# Reading the interface of a minibinder for a DUF86 protein

The surface this binder covers is helical, with a cluster of arginines on one side and aliphatic side chains and tyrosines on the other. It belongs to a DUF86 domain-containing protein from Pseudonocardiales.

Target sequence: MVDQERLDRLLDRVASDLKVLAGYHAAGDLLDDPIRLAAVKYHFITAIEGCTRIAHHIIASEGWRIAESNADAVRALGAQSVVLVPTAEAVARAVGLRNVLVHEYVDVDDGRVRDNLERLTDFEAFVSQVAAWSID

Starting minibinder, 81 residues: GKEELRKELADLPTKGMGTLVKEQNALLTALFAKMAEAKDEGDKDAQAATNQAIDDVYDIIGAKVNALPARKEEIDALLKQ

Predicted starting complex, target first:
């Protein structure tokens, strides 16, 4: 179906952002460099937006009730067993980080950015679980 | 001169990167709303067109964002001459 090709493209975009973020995390010299920190913030914005696009795409394709917010869209994937509930909750909480980043980009708490870099596995799990769900 | 390069360097994380993020968010806010409407109406042609526009924003702005670390390296090298 044409929707699977769009889902695959959305998954690939998120995976690409996560690969970039993992590279910054592994380098370890990171958040002392304002340009690298800015790039990390940008890739979090795009990765989280990608996760919400995936959630809205699935909800529409399955005919489920339209979500009232981006976080609710992500949580609906947990409620419908597209992803594990803890995975959905972790990504849904990241919607809050994205909202702060787009509005207060320069002033966002670096510790919060660092905390999310320590938990990239939650986003990787989201991508992996959606991909596995889509081929069933 | 070097004075102009130092000003550019100081501005990269804010006026450079921050301006790009603000521009992207403004464009995408409108496009995400269009996508939600297209999905609610079942309008597959609008969904495809809007998805392409969203992808174009990420591609265009992302390329500009990805160029800024390289520009910093160029400025650093010029300032050391």
């Amino acid at each position: 179906m044409v929707d699977q090709e769009r889902l695959d493209r959305l998954l690939d975009r998120v995976a690409s952002d996560l690969k970039v973020l993992a590279g910054y995390h592994a380098a370890g010299d990171l958040l002392d460099d304002p340009i690298r920190l800015a790039a990390v913030k940008y890739h979090f914005i795009t990765a989280i937006e990608g996760c919400t696009r995936i959630a809205h795409h699935i909800i529409a394709s399955e005919g489920w009730r339209i979500a009232e917010s981006n976080a609710d869209a992500v949580r609906a994937l947990g409620a419908q067993s597209v992803v594990l509930v803890p995975t959905a909750e972790a990504v849904a909480r990241a919607v809050g980080l994205r909202n702060v980043l787009v509005h207060e980009y320069v002033d966002v708490d670096d510790g919060r950015v660092r905390d999310n870099l320590e938990r990239l596995t939650d986003f990787e799990a989201f991508v992996s679980q959606v991909a596995a769900w889509s081929i069933d | 001169g070097k004075e102009e390069l130092r000003k550019e360097l100081a501005d990269l994380p804010t006026k450079g990167m921050g301006t790009l993020v603000k521009e992207q968010n403004a464009l995408l806010t409108a496009l995400f709303a269009k996508m939600a409407e297209a999905k609610d109406e079942g309008d597959k042609d609008a969904q495809a067109a809007t998805n392409q526009a969203i992808d174009d924003v990420y591609d265009i702005i992302g390329a500009k964002v990805n160029a800024l670390p390289a520009r910093k390296e160029e400025i650093d090298a010029l300032l050391k001459q």

Every structure and binding outcome here is computed rather than measured. Each design edits the running best, initially the starting sequence. Edited residues always belong to the binder, and the partners they touch to the target.

## Design 1

Problem: In helix 3, binder Asn51 touches target Arg6 and hydrogen-bonds to Arg53, while Asp55 forms salt bridges with Arg9, Arg13 and Arg53. Would N51Y/D55W tighten or loosen the predicted grip?

Solution: Loosen it. Tyr51 rests against Arg6 and Arg9, and Trp55 against Arg9, Leu10 and Arg13. The old polar links vanish, as does binder Asp59's bridge to Arg13. Aromatic bulk probably compensates poorly for them among so many positive charges.

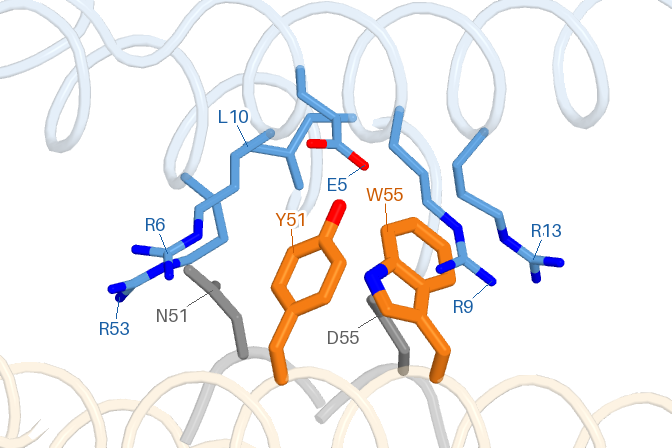
N51Y/D55W, with old side chains gray and new ones orange, beside target Arg6, Arg9, Arg13 and Arg53 in blue. In every panel, a dashed line is a polar contact in that particular model; some don't hold up in repeat predictions, and the text doesn't count them.

## Design 2

Problem: Binder Asn25, in helix 2, hydrogen-bonds to Arg98 and touches Val102; Pro69, in helix 3, meets Ile35. Which word fits the predicted binding of N25L/P69A: stronger or weaker?

Solution: Weaker, by far. The binder cannot be placed reliably, so no contacts explain the drop. Leucine's inability to form a side-chain hydrogen bond may matter, but either edit could be responsible.

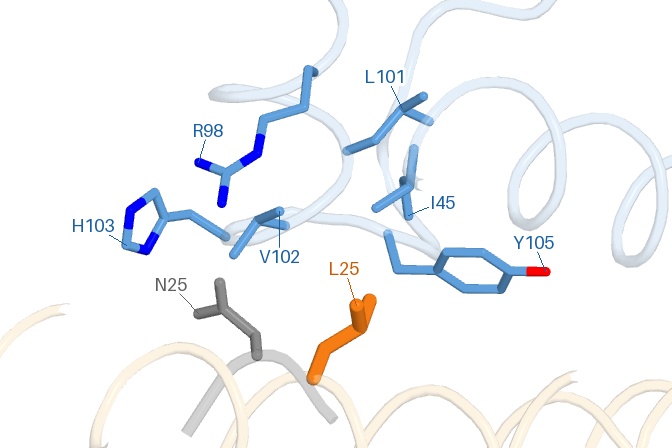
N25L near target Arg98 and Val102.

## Design 3

Problem: Binder Asp55 pairs with the arginine cluster, and Ile61, further along helix 3, leans on Tyr42. Can you say whether D55I/I61L raises predicted binding?

Solution: It doesn't; it lowers it sharply. No dependable arrangement emerges. Removing a negative charge opposite the arginines is a plausible cause, though the edit at 61 may contribute.

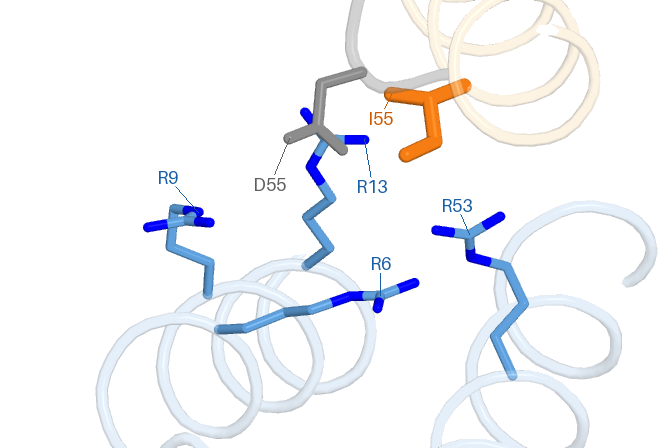
D55I near target Arg9, Arg13 and Arg53.

## Design 4

Problem: In helix 3, binder Gln47 has no lasting partner, while Tyr58 touches Thr46 and Arg53 and hydrogen-bonds to Glu49. Will the target be bound less tightly after Q47M/Y58E?

Solution: No, about equally tightly in the prediction, so the starting design stays. Met47 remains unengaged. Glu58 keeps Thr46, bridges to Arg13 and makes a backbone hydrogen bond with Tyr42. The new charge pair may offset the lost ring.

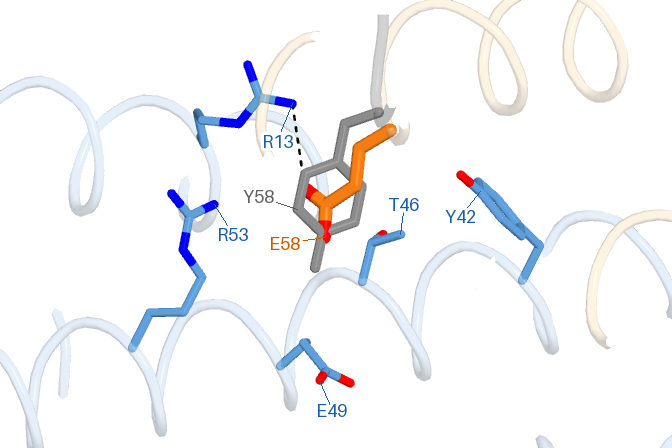
Y58E among target Arg13, Tyr42, Thr46 and Glu49.

## Design 5

Problem: Binder Lys39, in helix 2, touches Ala60, and Ile61 touches Tyr42. In your opinion, does K39R/I61F push predicted affinity up or down?

Solution: Up, and this becomes the running best. Arg39 reaches His56 as well as Ala60, whereas Phe61 only grazes Tyr42. Elsewhere, binder Leu20 gains Tyr42 and Val21 gains Val102, although Leu12 and Thr14 lose their partners. Helix 2 may sit more snugly, but neither edit can be credited alone.

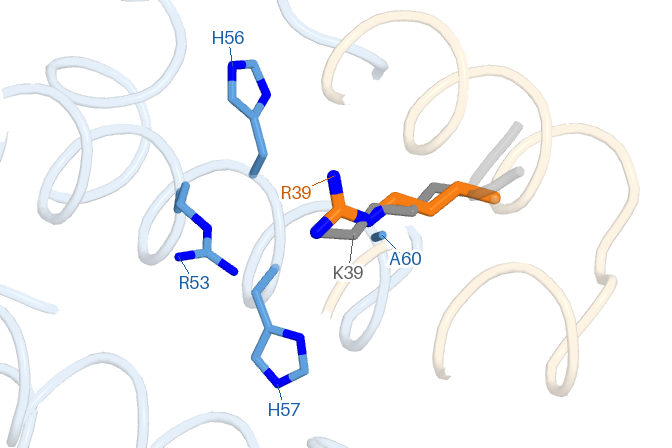
K39R beside target His56 and Ala60.

## Design 6

Problem: Binder Arg39 lies against His56 and Ala60, and Gly62, in helix 3, makes a backbone hydrogen bond with Tyr42. Does R39H/G62A do anything to predicted binding at all?

Solution: Not really, and the edits are dropped. His39 keeps only Ala60, and Ala62 preserves the backbone bond. Binder Asn51 loses its bond to Arg53 and Asp55 its bridge to Arg13, suggesting that some individual polar links are dispensable.

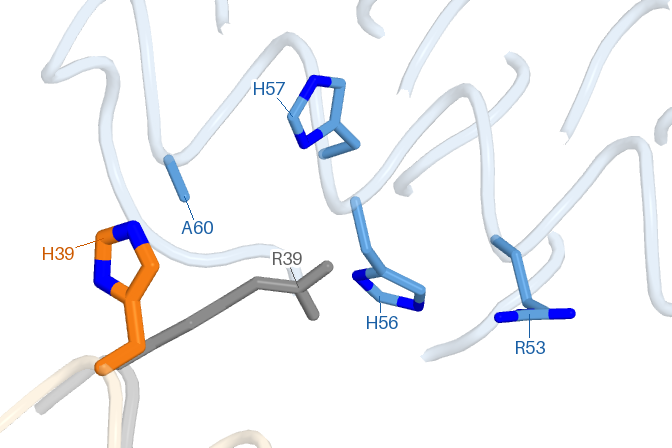
R39H beside target His56 and Ala60.

## Design 7

Problem: Binder Leu28, in helix 2, just brushes Glu49; Ala48, in helix 3, has no consistent contact. Would L28A/A48S tighten or loosen the modelled grip?

Solution: Neither, likely, and the running best stands. Neither Ala28 nor Ser48 engages the target steadily. Small side chains presumably cost little where the originals contribute little.

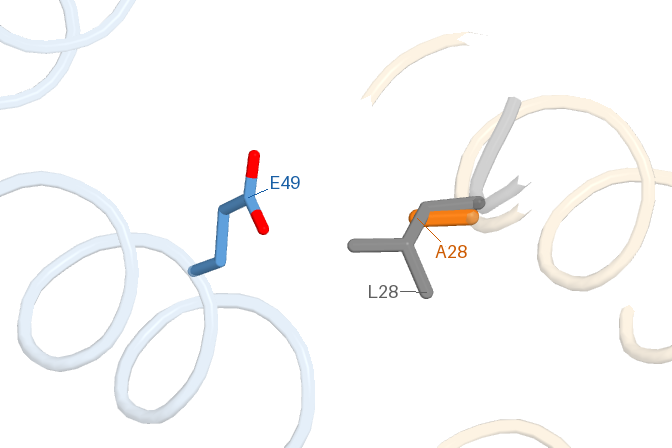
L28A opposite target Glu49.

## Design 8

Problem: Binder Arg39 contacts His56 and Ala60, while Asn51 touches Arg6 and bonds to Arg53. Is stronger or weaker the word for predicted binding after R39K/N51L?

Solution: Weaker, and greatly so. Lys39 lands near the like-charged Arg6, Leu51 scarcely reaches the arginines, and binder Ile54 loses Arg53. Since the starting design tolerates lysine at 39, suspicion leans toward the nonpolar leucine in a charged neighbourhood.

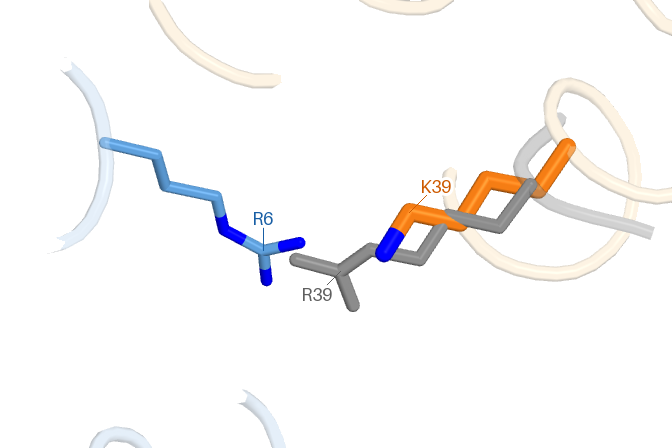
R39K near target Arg6, with the old binder overlaid on the new pose.

## Design 9

Problem: Binder Pro13, in the loop before helix 2, nestles against Pro34 and Ile35; Tyr58 sits by Thr46 and Glu49. Would you say P13S/Y58V raises predicted binding?

Solution: It doesn't; it lowers it steeply. Ser13 holds only Pro34, Val58 touches Thr46 and makes a backbone bond with Tyr42, and binder Leu20 loses Tyr42. The loop may miss proline's rigidity, and valine lacks the polar reach of tyrosine or glutamate.

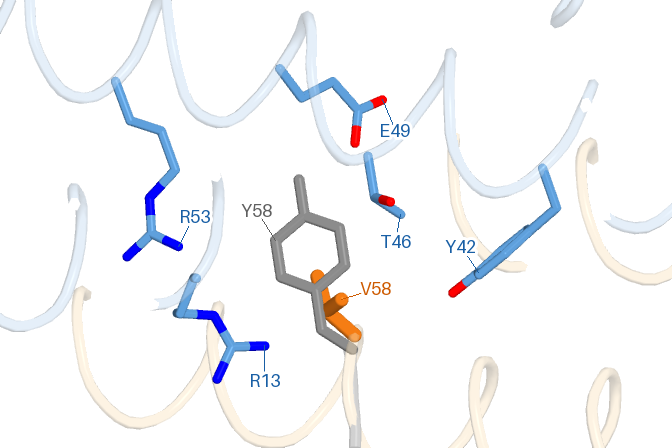
Y58V among target Tyr42, Thr46 and Glu49.

## Design 10

Problem: Late in helix 3, binder Leu68 rests on Ile35, which Lys72 only skims. Will the target be bound less tightly after L68R/K72R?

Solution: Yes, far less tightly, by prediction. No trustworthy placement survives to show why. One reasonable inference is that a charged arginine covers hydrophobic Ile35 poorly compared with leucine.

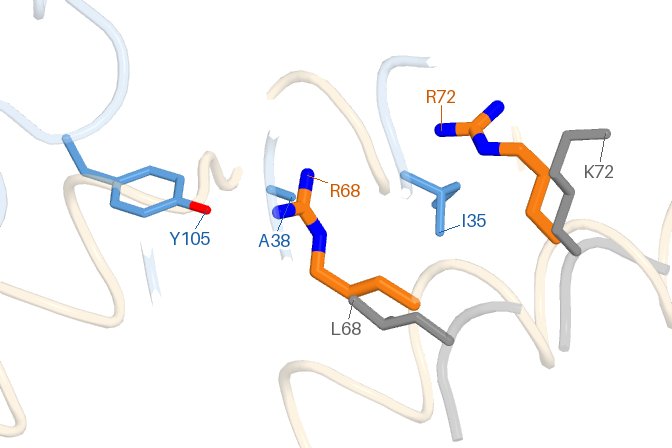
L68R/K72R near target Ile35, with the variant overlaid on the earlier design's pose.

## Design 11

Problem: Binder Pro13 meets Pro34 and Ile35, and Gly62 has its backbone bond with Tyr42. Which way do you think P13F/G62D pushes computed affinity, up or down?

Solution: Down, a long way. The binder docks differently, with Phe13 on Ala38 and Asp62 bridging to Arg13. Either larger side chain might disturb the original fit, and a new salt bridge evidently guarantees no gain.

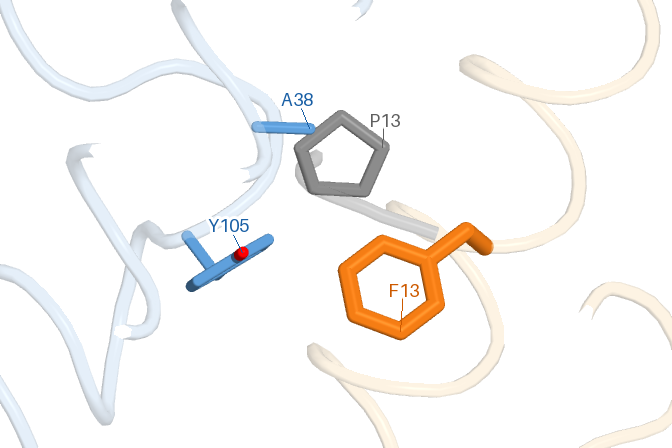
P13F near target Ala38 and Tyr105, with the old binder overlaid on the new pose.

## Design 12

Problem: In helix 2, binder Asn25 engages Arg98 and Val102, and Phe32 lies against Arg53. Does N25H/F32D change predicted binding at all?

Solution: Not really; it is neutral and is not kept. His25 preserves both the hydrogen bond and the packing. Asp32 forms a salt bridge with Arg53, while binder Asn51 and Asp55 lose their links to it. That arginine seems to trade partners for no net benefit.

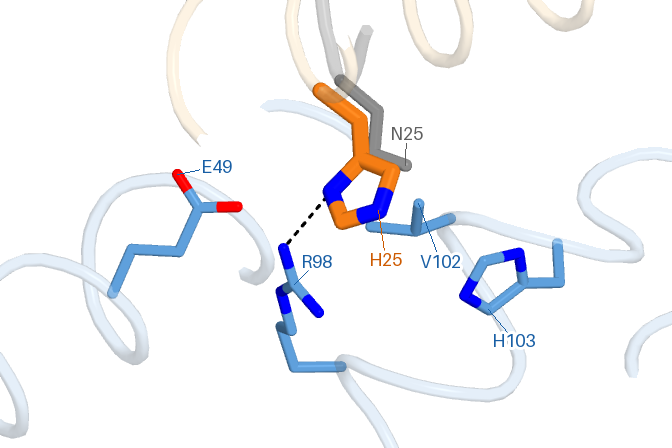
N25H beside target Arg98 and Val102.

## Design 13

Problem: Binder Gln24, in helix 2, both touches and hydrogen-bonds to Tyr42, and Leu28 grazes Glu49. Would Q24V/L28H tighten or loosen the expected grip?

Solution: Loosen it severely. Val24 touches Tyr42 without the bond, and His28 bonds to Glu49. The binder shifts: its Met17 and Leu20 leave Tyr42, and Met17 also leaves Tyr105. The new bond probably cannot repay the disruption around these tyrosines.

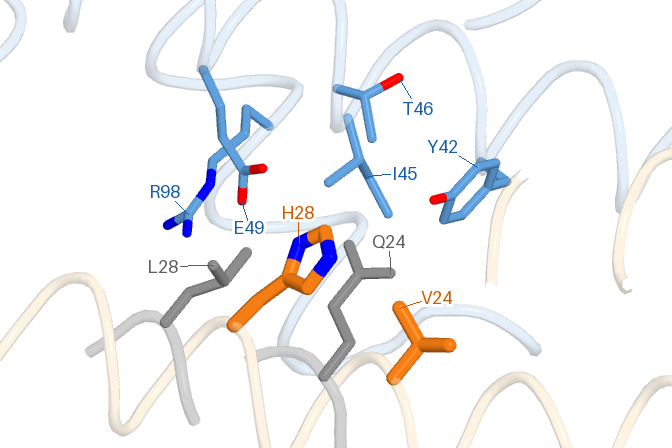
Q24V/L28H opposite target Tyr42 and Glu49.

## Design 14

Problem: Early in helix 2, binder Gly18 hardly reaches Tyr105, while Val21 sits among Ile45, Val102 and Tyr105. Which would you pick for the predicted binding of G18D/V21I: stronger or weaker?

Solution: Stronger, making this the running best. Asp18 lies against Tyr105, and Ile21 retains valine's partners. Binder Leu12 regains Ile35, Pro13 adds a backbone hydrogen bond with Tyr105, and Lys22 bonds to the backbone of Val102. Together the larger side chains may fill this patch better, though their shares are unknown.

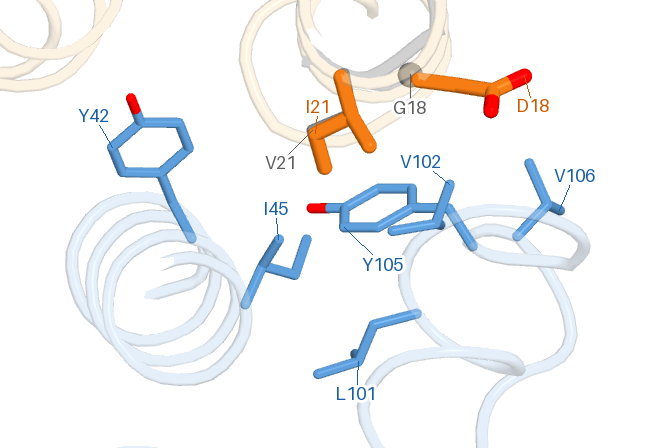
G18D/V21I among target Ile45, Val102 and Tyr105.

## Design 15

Problem: Binder Pro13 now contacts Pro34, Ile35 and Tyr105; Asn25 still engages Arg98 and Val102. Will the target be held less tightly after P13L/N25H?

Solution: Yes, the predicted hold is much looser. Leu13 keeps only Ile35, His25 misses Arg98, and binder Leu12, Leu20 and Ile21 each lose a contact. Because histidine at 25 is tolerated in design 12, albeit in different company, losing proline is the likelier cause.

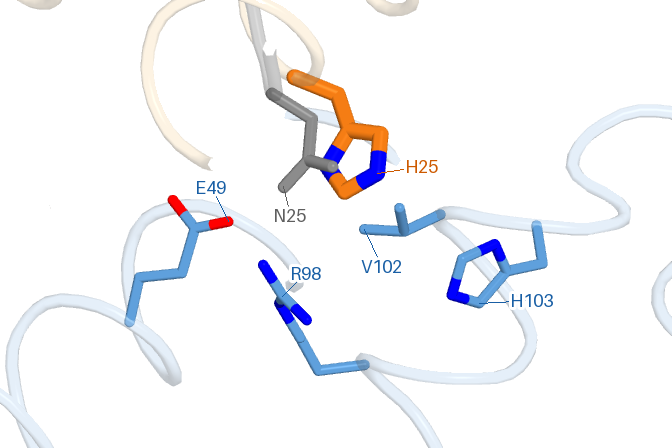
N25H beside target Arg98, Val102 and His103.

## Design 16

Problem: In helix 2, binder Leu20 touches Tyr42, and Ile21 touches Ile45, Val102 and Tyr105. What is your view: does L20M/I21L move modelled affinity up or down?

Solution: Down. Met20 finds no stable partner, Leu21 exchanges Val102 for Tyr42, and binder Lys22 loses its bond to Val102. Both edits preserve hydrophobicity, so shape probably matters: valine and isoleucine branch next to the backbone, and leucine further out.

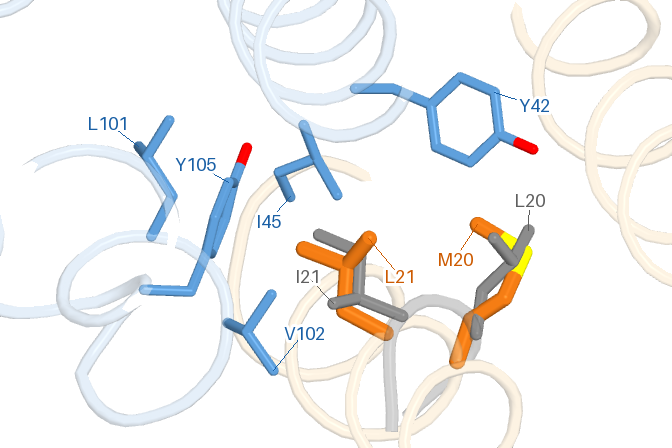
L20M/I21L among target Tyr42, Ile45, Val102 and Tyr105.

## What this target wants from a binder

The overall best is design 14, which carries G18D/V21I/K39R/I61F. Its interface is confidently modelled, and it is predicted to bind better than the start.

Final sequence: GKEELRKELADLPTKGMDTLIKEQNALLTALFAKMAEARDEGDKDAQAATNQAIDDVYDIFGAKVNALPARKEEIDALLKQ

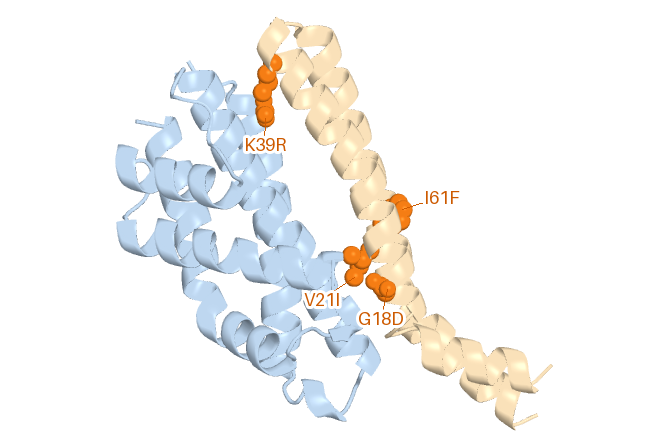
The whole final complex, with the target pale blue, the binder pale orange and side chains that differ from the start as orange spheres.

The predictions favor closely fitted nonpolar side chains over the target's hydrophobic patch. Binder Leu12, Pro13, Leu68 and Pro69 surround target Ile35; binder Met17 and Ile21, joined by Asp18, cover target Tyr105; and binder Leu20 and Val65 meet target Tyr42. Alongside these, they favor hydrogen-bonding side chains at binder positions 24 and 25, facing target Tyr42 and Arg98.

Toward the target's arginines, they favor acidic binder Asp55 and Asp59, a small polar Asn51, and tyrosine or glutamate at 58. The contribution of binder Arg39 is less clear, since it ends up near the like charge of target Arg6.

Because the edits come in pairs, single-position lessons remain inferences. Still, the predictions argue against replacing binder Pro13, putting hydrophobic residues at 51 or 55, placing a charge at 68, or accepting a new polar contact at the cost of the established fit.